# Tuning a minibinder against a chemotaxis protein

The target is a chemotaxis protein from Alphaproteobacteria.

Target sequence: MILPERVLTFTLGGEGFAIDAQCVREILEVPAITRVPGAPPFADGLVNVRGAIVPLADLSVAFDLERTCPDHEDTRVIVIETLVADEPATIGILAEKVNNVIAMDGVTVEAAPPVGMKWRSDFITGIARRDGRFVILPDLARILAEHLAQSAHA

Starting minibinder: SKKKKKEKEKEKEILLEKVKPAMKVLKKILKKLEKGDKNVKIDFAFLLFVLSNAKKLKKFDDEDFEEYKKEFKDLIDKVFEELQKNQ

Every structure and binding outcome here is a computational prediction, and none comes from an experiment.

## Round 1: positions 41 and 80

Are K to R at position 41 and F to V at position 80 likely to harm binding? No, the pair is predicted to help, and it becomes the running best.

R41 rests on the target's G38, as the lysine did. V80 keeps the target's T34 and I53 but gives up L46 and N48. Along the same binder helix, I76 now meets the target's I53, while K73 and Q84 gain hydrogen bonds to the target's G51 backbone and T34, respectively. The smaller valine may let this helix settle closer, though neither mutation is tested alone.

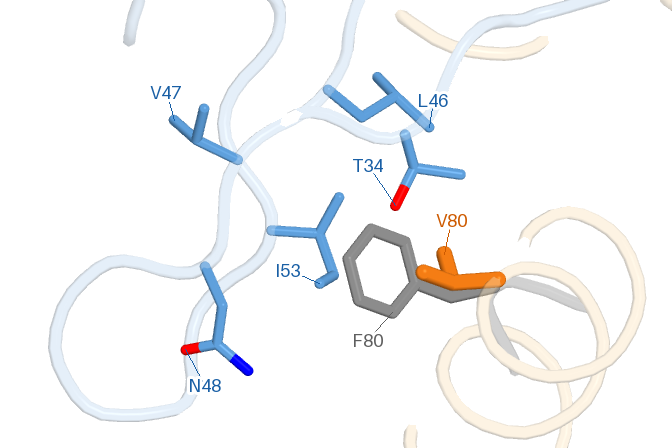
F to V at position 80, with the old side chain gray, the new one orange, and target residues including T34, L46 and I53 blue. Here and below, any dashes link polar atoms that lie close in one sampled model; only those that persist from model to model count as bonds in the text.

## Round 2: position 47

Is the variant with L to V at position 47 worse at binding than the running best? No, it is predicted to be better, and it is kept.

The leucine sat against the target's V36, whereas valine only grazes V36, L46 and P55. The binder's K73 also loses its hydrogen bond. These thinner contacts do not explain the gain.

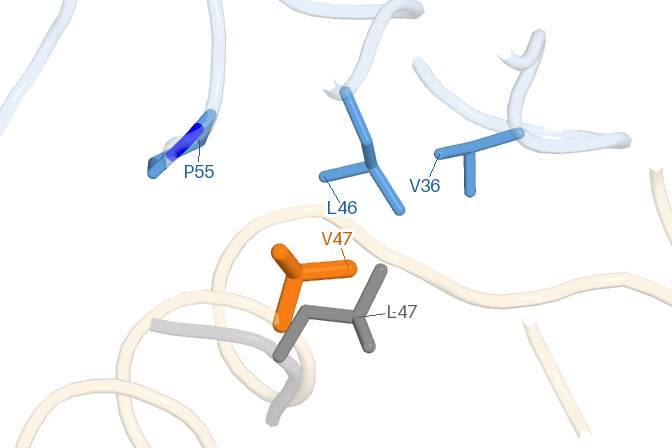
L to V at position 47, beside the target's V36, L46 and P55.

## Round 3: positions 2 and 52

Do K to N at position 2 and S to I at position 52 enhance affinity, reduce it or leave it alone? They enhance predicted affinity, and both carry forward.

Position 2 makes no lasting contact either way. Position 52 trades a hydrogen bond to the target's P88 backbone for packing against E87 and A89. The binder's R41 reaches the target's P37 and K73 regains its bond, though L48 leaves the target's I91. The added nonpolar surface at 52 seems the likelier cause.

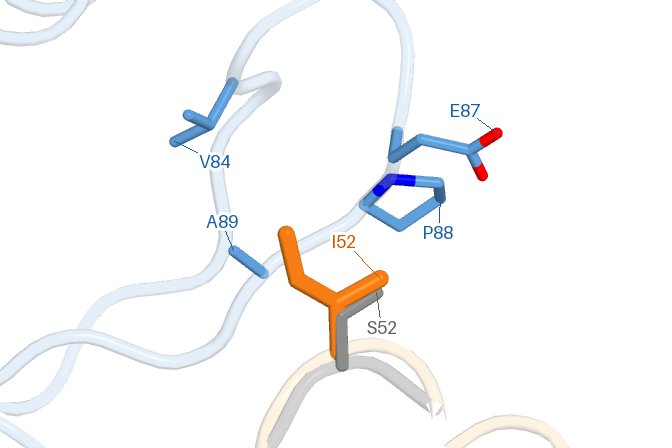
S to I at position 52, near the target's V84, E87, P88 and A89.

## Round 4: positions 42 and 48

Do I to W at position 42 and L to M at position 48 weaken binding? Yes, predicted binding drops sharply, and the pair is discarded.

W42 still touches the target's V36, but the backbone hydrogen bond to P37 disappears, as does the contact between the binder's R41 and that proline. M48 keeps the target's L148 and adds P55, V84 and I91. A bulky tryptophan may displace the binder's loop, but this round cannot separate the mutations.

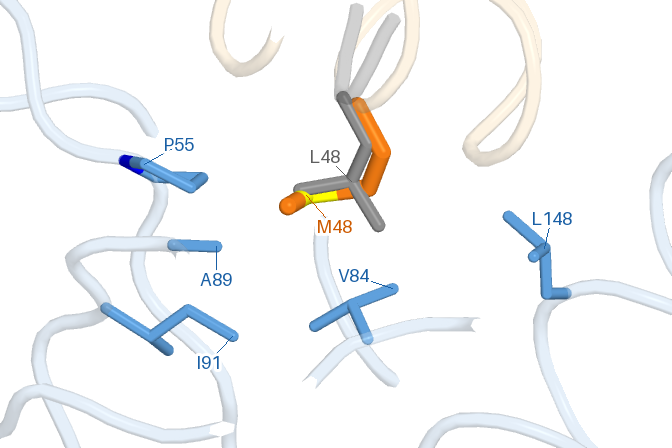
L to M at position 48, among the target's P55, V84, I91 and L148.

## Round 5: positions 55 and 87

Should K to Q at position 55 with Q to Y at position 87 count as a downgrade? Yes, it is a predicted downgrade, so the running best stands.

Neutral Q55 still hydrogen bonds to the target's T90 but cannot replace lysine's salt bridge with E81. Y87 moves onto the target's P37, abandoning T34 and R35, including a hydrogen bond to the R35 backbone. Either loss could be responsible.

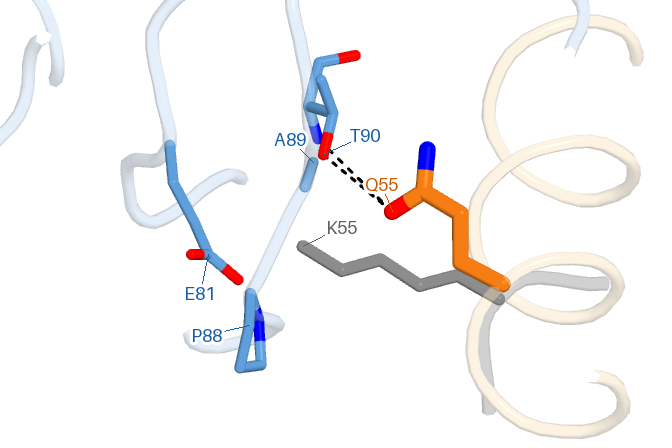
K to Q at position 55, with the target's E81, P88, A89 and T90.

## Round 6: position 83

Does binding rise after L to Q at position 83? No, it is predicted to fall steeply, and leucine stays.

Glutamine retains the target's T34 and P37 and even adds a hydrogen bond to the R35 backbone. However, the binder's R41 and I42 lose their packing along the target's V36 to G38. Accommodating a polar group here may unsettle the neighbouring contacts.

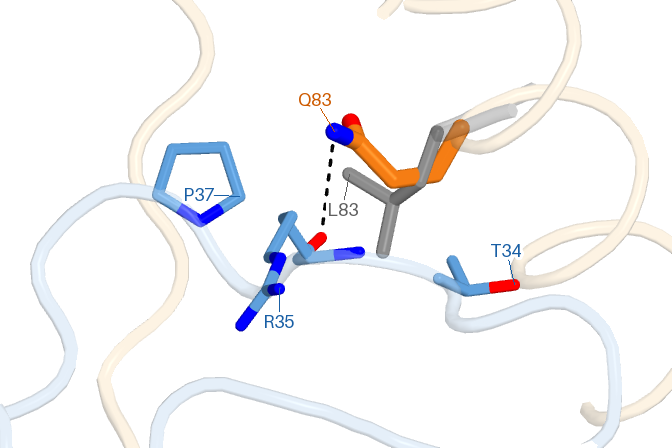
L to Q at position 83, against the target's T34, R35 and P37.

## Round 7: position 25

Is V to Q at position 25 likely to hurt binding? No, it is predicted to be neutral, and it is not adopted. Neither side chain holds a contact with the target, which probably explains the indifference.

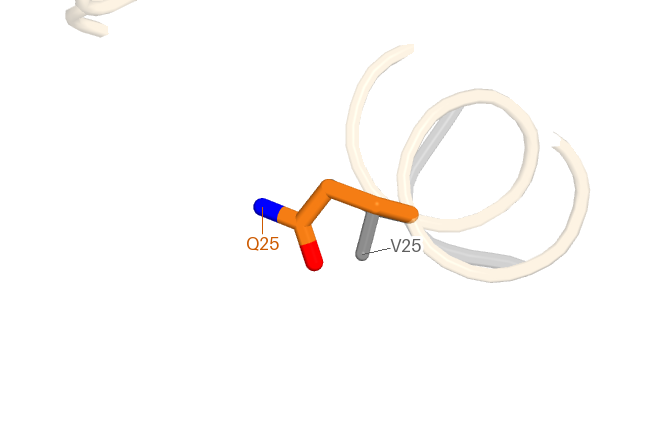
V to Q at position 25, with no target residue near enough to draw.

## Round 8: position 48

Does L to M at position 48, on its own, bind worse than the running best? No, it is modelled to bind better, and it takes over.

Leucine reached only the target's L148. The longer, flexible methionine also reaches P55, V84 and I91, apparently filling a hydrophobic patch, and the binder's I52 gains the target's V84. This variant differs from round 4's only at position 42, so that earlier drop points to the tryptophan.

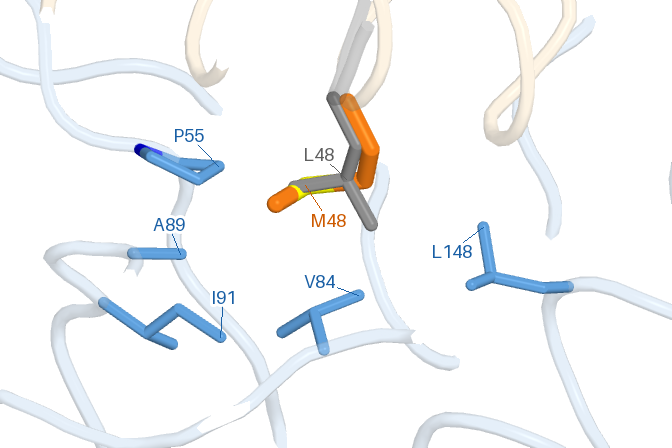
L to M at position 48, with the target's P55, V84, A89, I91 and L148.

## Round 9: positions 18 and 83

Are K to Y at position 18 and L to V at position 83 enhancing, neutral or detrimental? Together they are strongly detrimental to predicted affinity, and both are dropped.

The variant cannot be placed reliably on the target. Beforehand, K18 only brushed the target's E87, while L83 lay against its T34 and P37. Valine may be too short to do the same, but the tyrosine could share the blame.

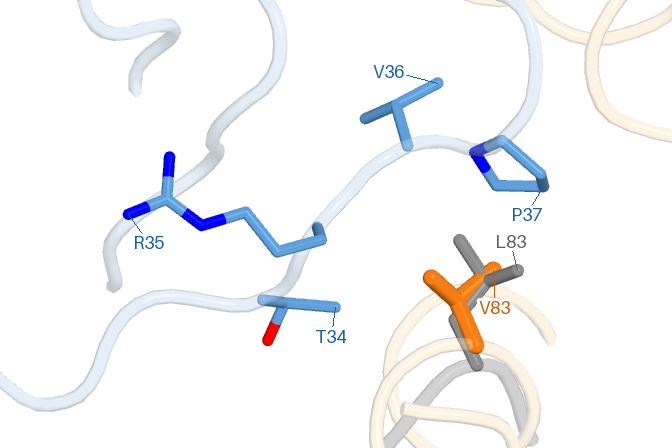
L to V at position 83, laid onto the earlier design's pose by the target's T34, R35, V36 and P37.

## Round 10: position 43

Does D to R at position 43 weaken binding? Yes, severely in the prediction, so aspartate remains.

D43 makes only glancing contact with the target's S151, yet the arginine variant has no dependable binding position. The contacts do not explain this. One possibility is that aspartate stabilizes the start of the binder's second helix, a common role for it.

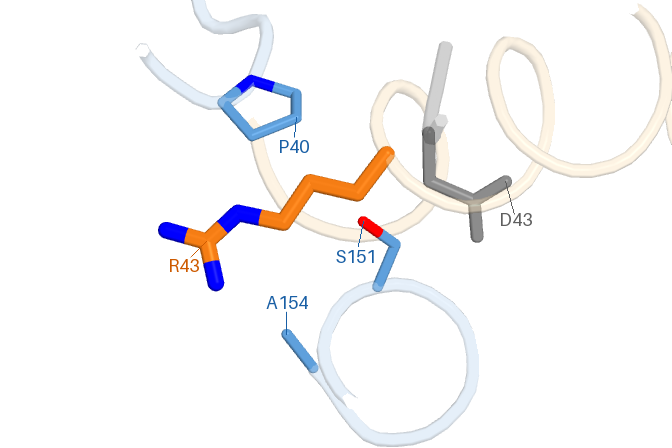
D to R at position 43, near the target's P40, S151 and A154.

## Round 11: position 51

Is L to W at position 51 a step down from the running best? Yes, a large predicted one, and it is rejected.

L51 nestles against the target's I53 and P55. With tryptophan, no convincing complex emerges, suggesting that this hydrophobic site lacks room for a double ring.

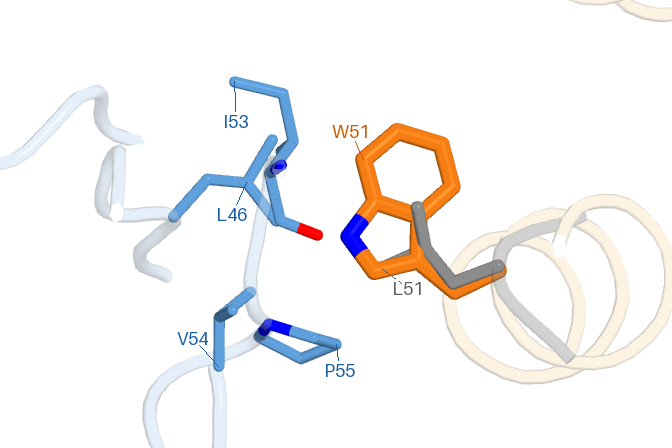
L to W at position 51, beside the target's L46, I53 and P55.

## Round 12: position 73

Does binding increase with K to F at position 73? No, computed binding stays flat, and lysine is retained.

Phenylalanine gives up the hydrogen bond to the target's G51 backbone and finds no stable replacement. That bond looks dispensable, as it did in round 2.

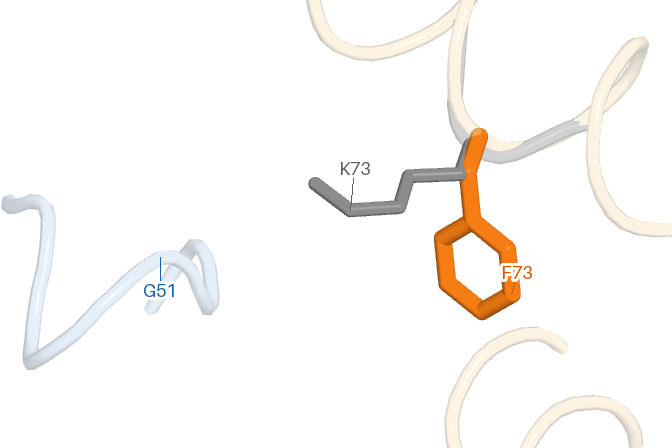
K to F at position 73, with the target's G51.

## Round 13: positions 44 and 77

Are F to L at position 44 and D to H at position 77 likely to be harmful? No, the pair is expected to be neutral, and the running best is unchanged.

L44 keeps the target's P40, A43 and L148 but loses F42, H147 and a backbone hydrogen bond to S151. Where D77 skimmed the target's I53, H77 presses against G51 and I53 and hydrogen bonds to the G51 backbone. Gains may offset losses, or both mutations may matter little.

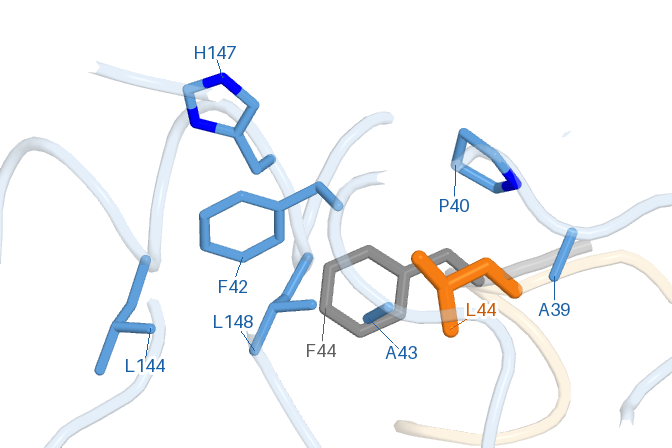
F to L at position 44, among the target's P40, F42, A43, H147 and L148.

## Round 14: position 80

Is the variant with V to E at position 80 a poorer binder than the running best? Yes, it is predicted to be far poorer, and valine stays.

Glutamate keeps the target's T34 and I53 and adds a hydrogen bond to T34, while the binder's F44 loses its bond to the target's S151. Placing a charge against hydrophobic I53 probably costs more than the new bond repays.

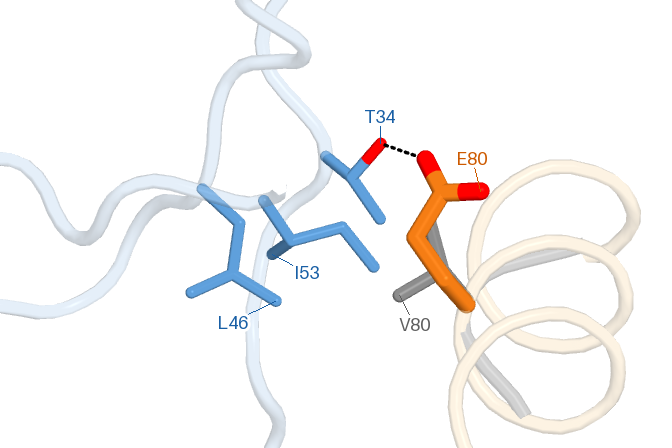
V to E at position 80, next to the target's T34, L46 and I53.

## Round 15: position 84

Is Q to R at position 84 good, bad or neutral for affinity? It is neutral in the prediction, and it is left behind.

Glutamine leans on the target's T34 and hydrogen bonds to it, whereas arginine hardly reaches it. That interaction seems to contribute little.

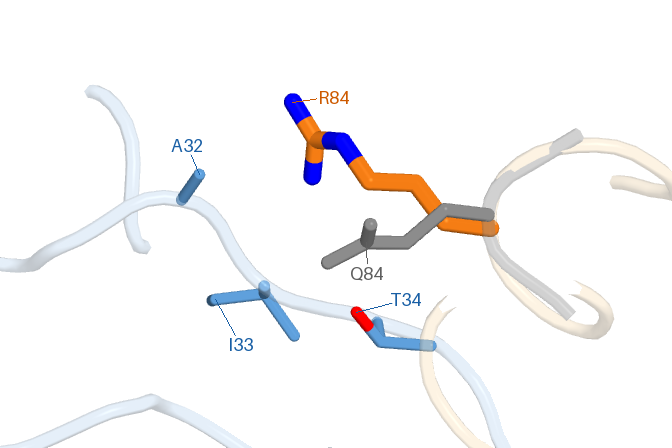
Q to R at position 84, near the target's A32, I33 and T34.

## Round 16: positions 43 and 51

Do D to Q at position 43 and L to A at position 51 weaken binding? Yes, modelled binding is much weaker, and neither is kept.

The variant's placement is too uncertain to read contacts from. Alanine may leave a gap where leucine covered the target's I53 and P55, but position 43 is also sensitive, so the cause is unresolved.

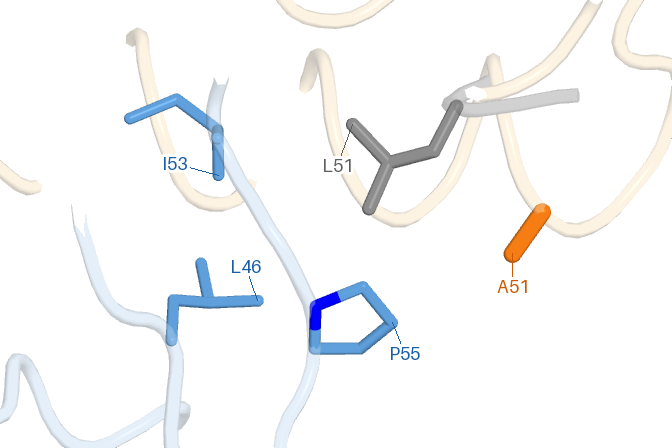
L to A at position 51, laid onto the earlier design's pose beside the target's L46, I53 and P55.

## Round 17: position 41

Should R to A at position 41 be considered a downgrade? No, it is predicted to be a lateral move, and arginine stays.

Alanine largely lets go of the target's P37 and G38, while the binder's F44 shifts from the target's F42, H147 and S151 toward V36, A39 and L46. A long side chain at 41 appears optional.

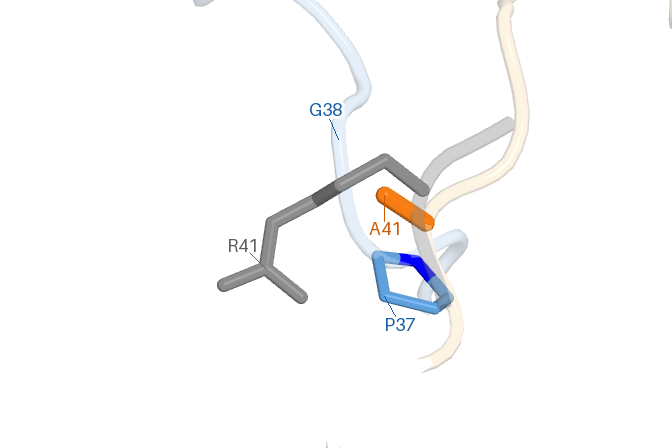
R to A at position 41, with the target's P37 and G38.

## What this target wants

The overall best is the round 8 design, with a confidently modelled interface and far better predicted binding than the start. It carries N2, R41, V47, M48, I52 and V80.

Final sequence: SNKKKKEKEKEKEILLEKVKPAMKVLKKILKKLEKGDKNVRIDFAFVMFVLINAKKLKKFDDEDFEEYKKEFKDLIDKVVEELQKNQ

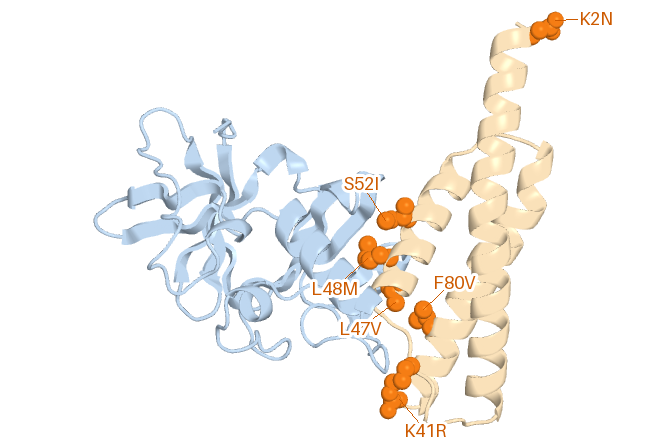
The final complex, with the target pale blue, the binder pale orange and the mutated side chains as orange spheres.

The predictions favor hydrophobic side chains of well-matched size. On the binder's second helix, that means methionine at 48 for the target's P55, V84, I91 and L148, leucine at 51 for its I53 and P55, and a compact valine at 47. On the third helix, leucine at 83 suits the target's T34 and P37. The binder's I52 and V80 fit this theme, though each arrived with a partner mutation.

Around this core, the predictions favor keeping the binder's I42 with its backbone bond to the target's P37, aspartate at 43, a nonpolar side chain at 44, and probably lysine at 55 opposite the target's E81. Binder positions 25, 41, 73 and 84 tolerate the substitutions tried.

They disfavor tryptophan at 42 or 51, arginine at 43, glutamate at 80 and glutamine at 83. Those last two each add a hydrogen bond yet are predicted to bind far worse, so both positions look best left nonpolar.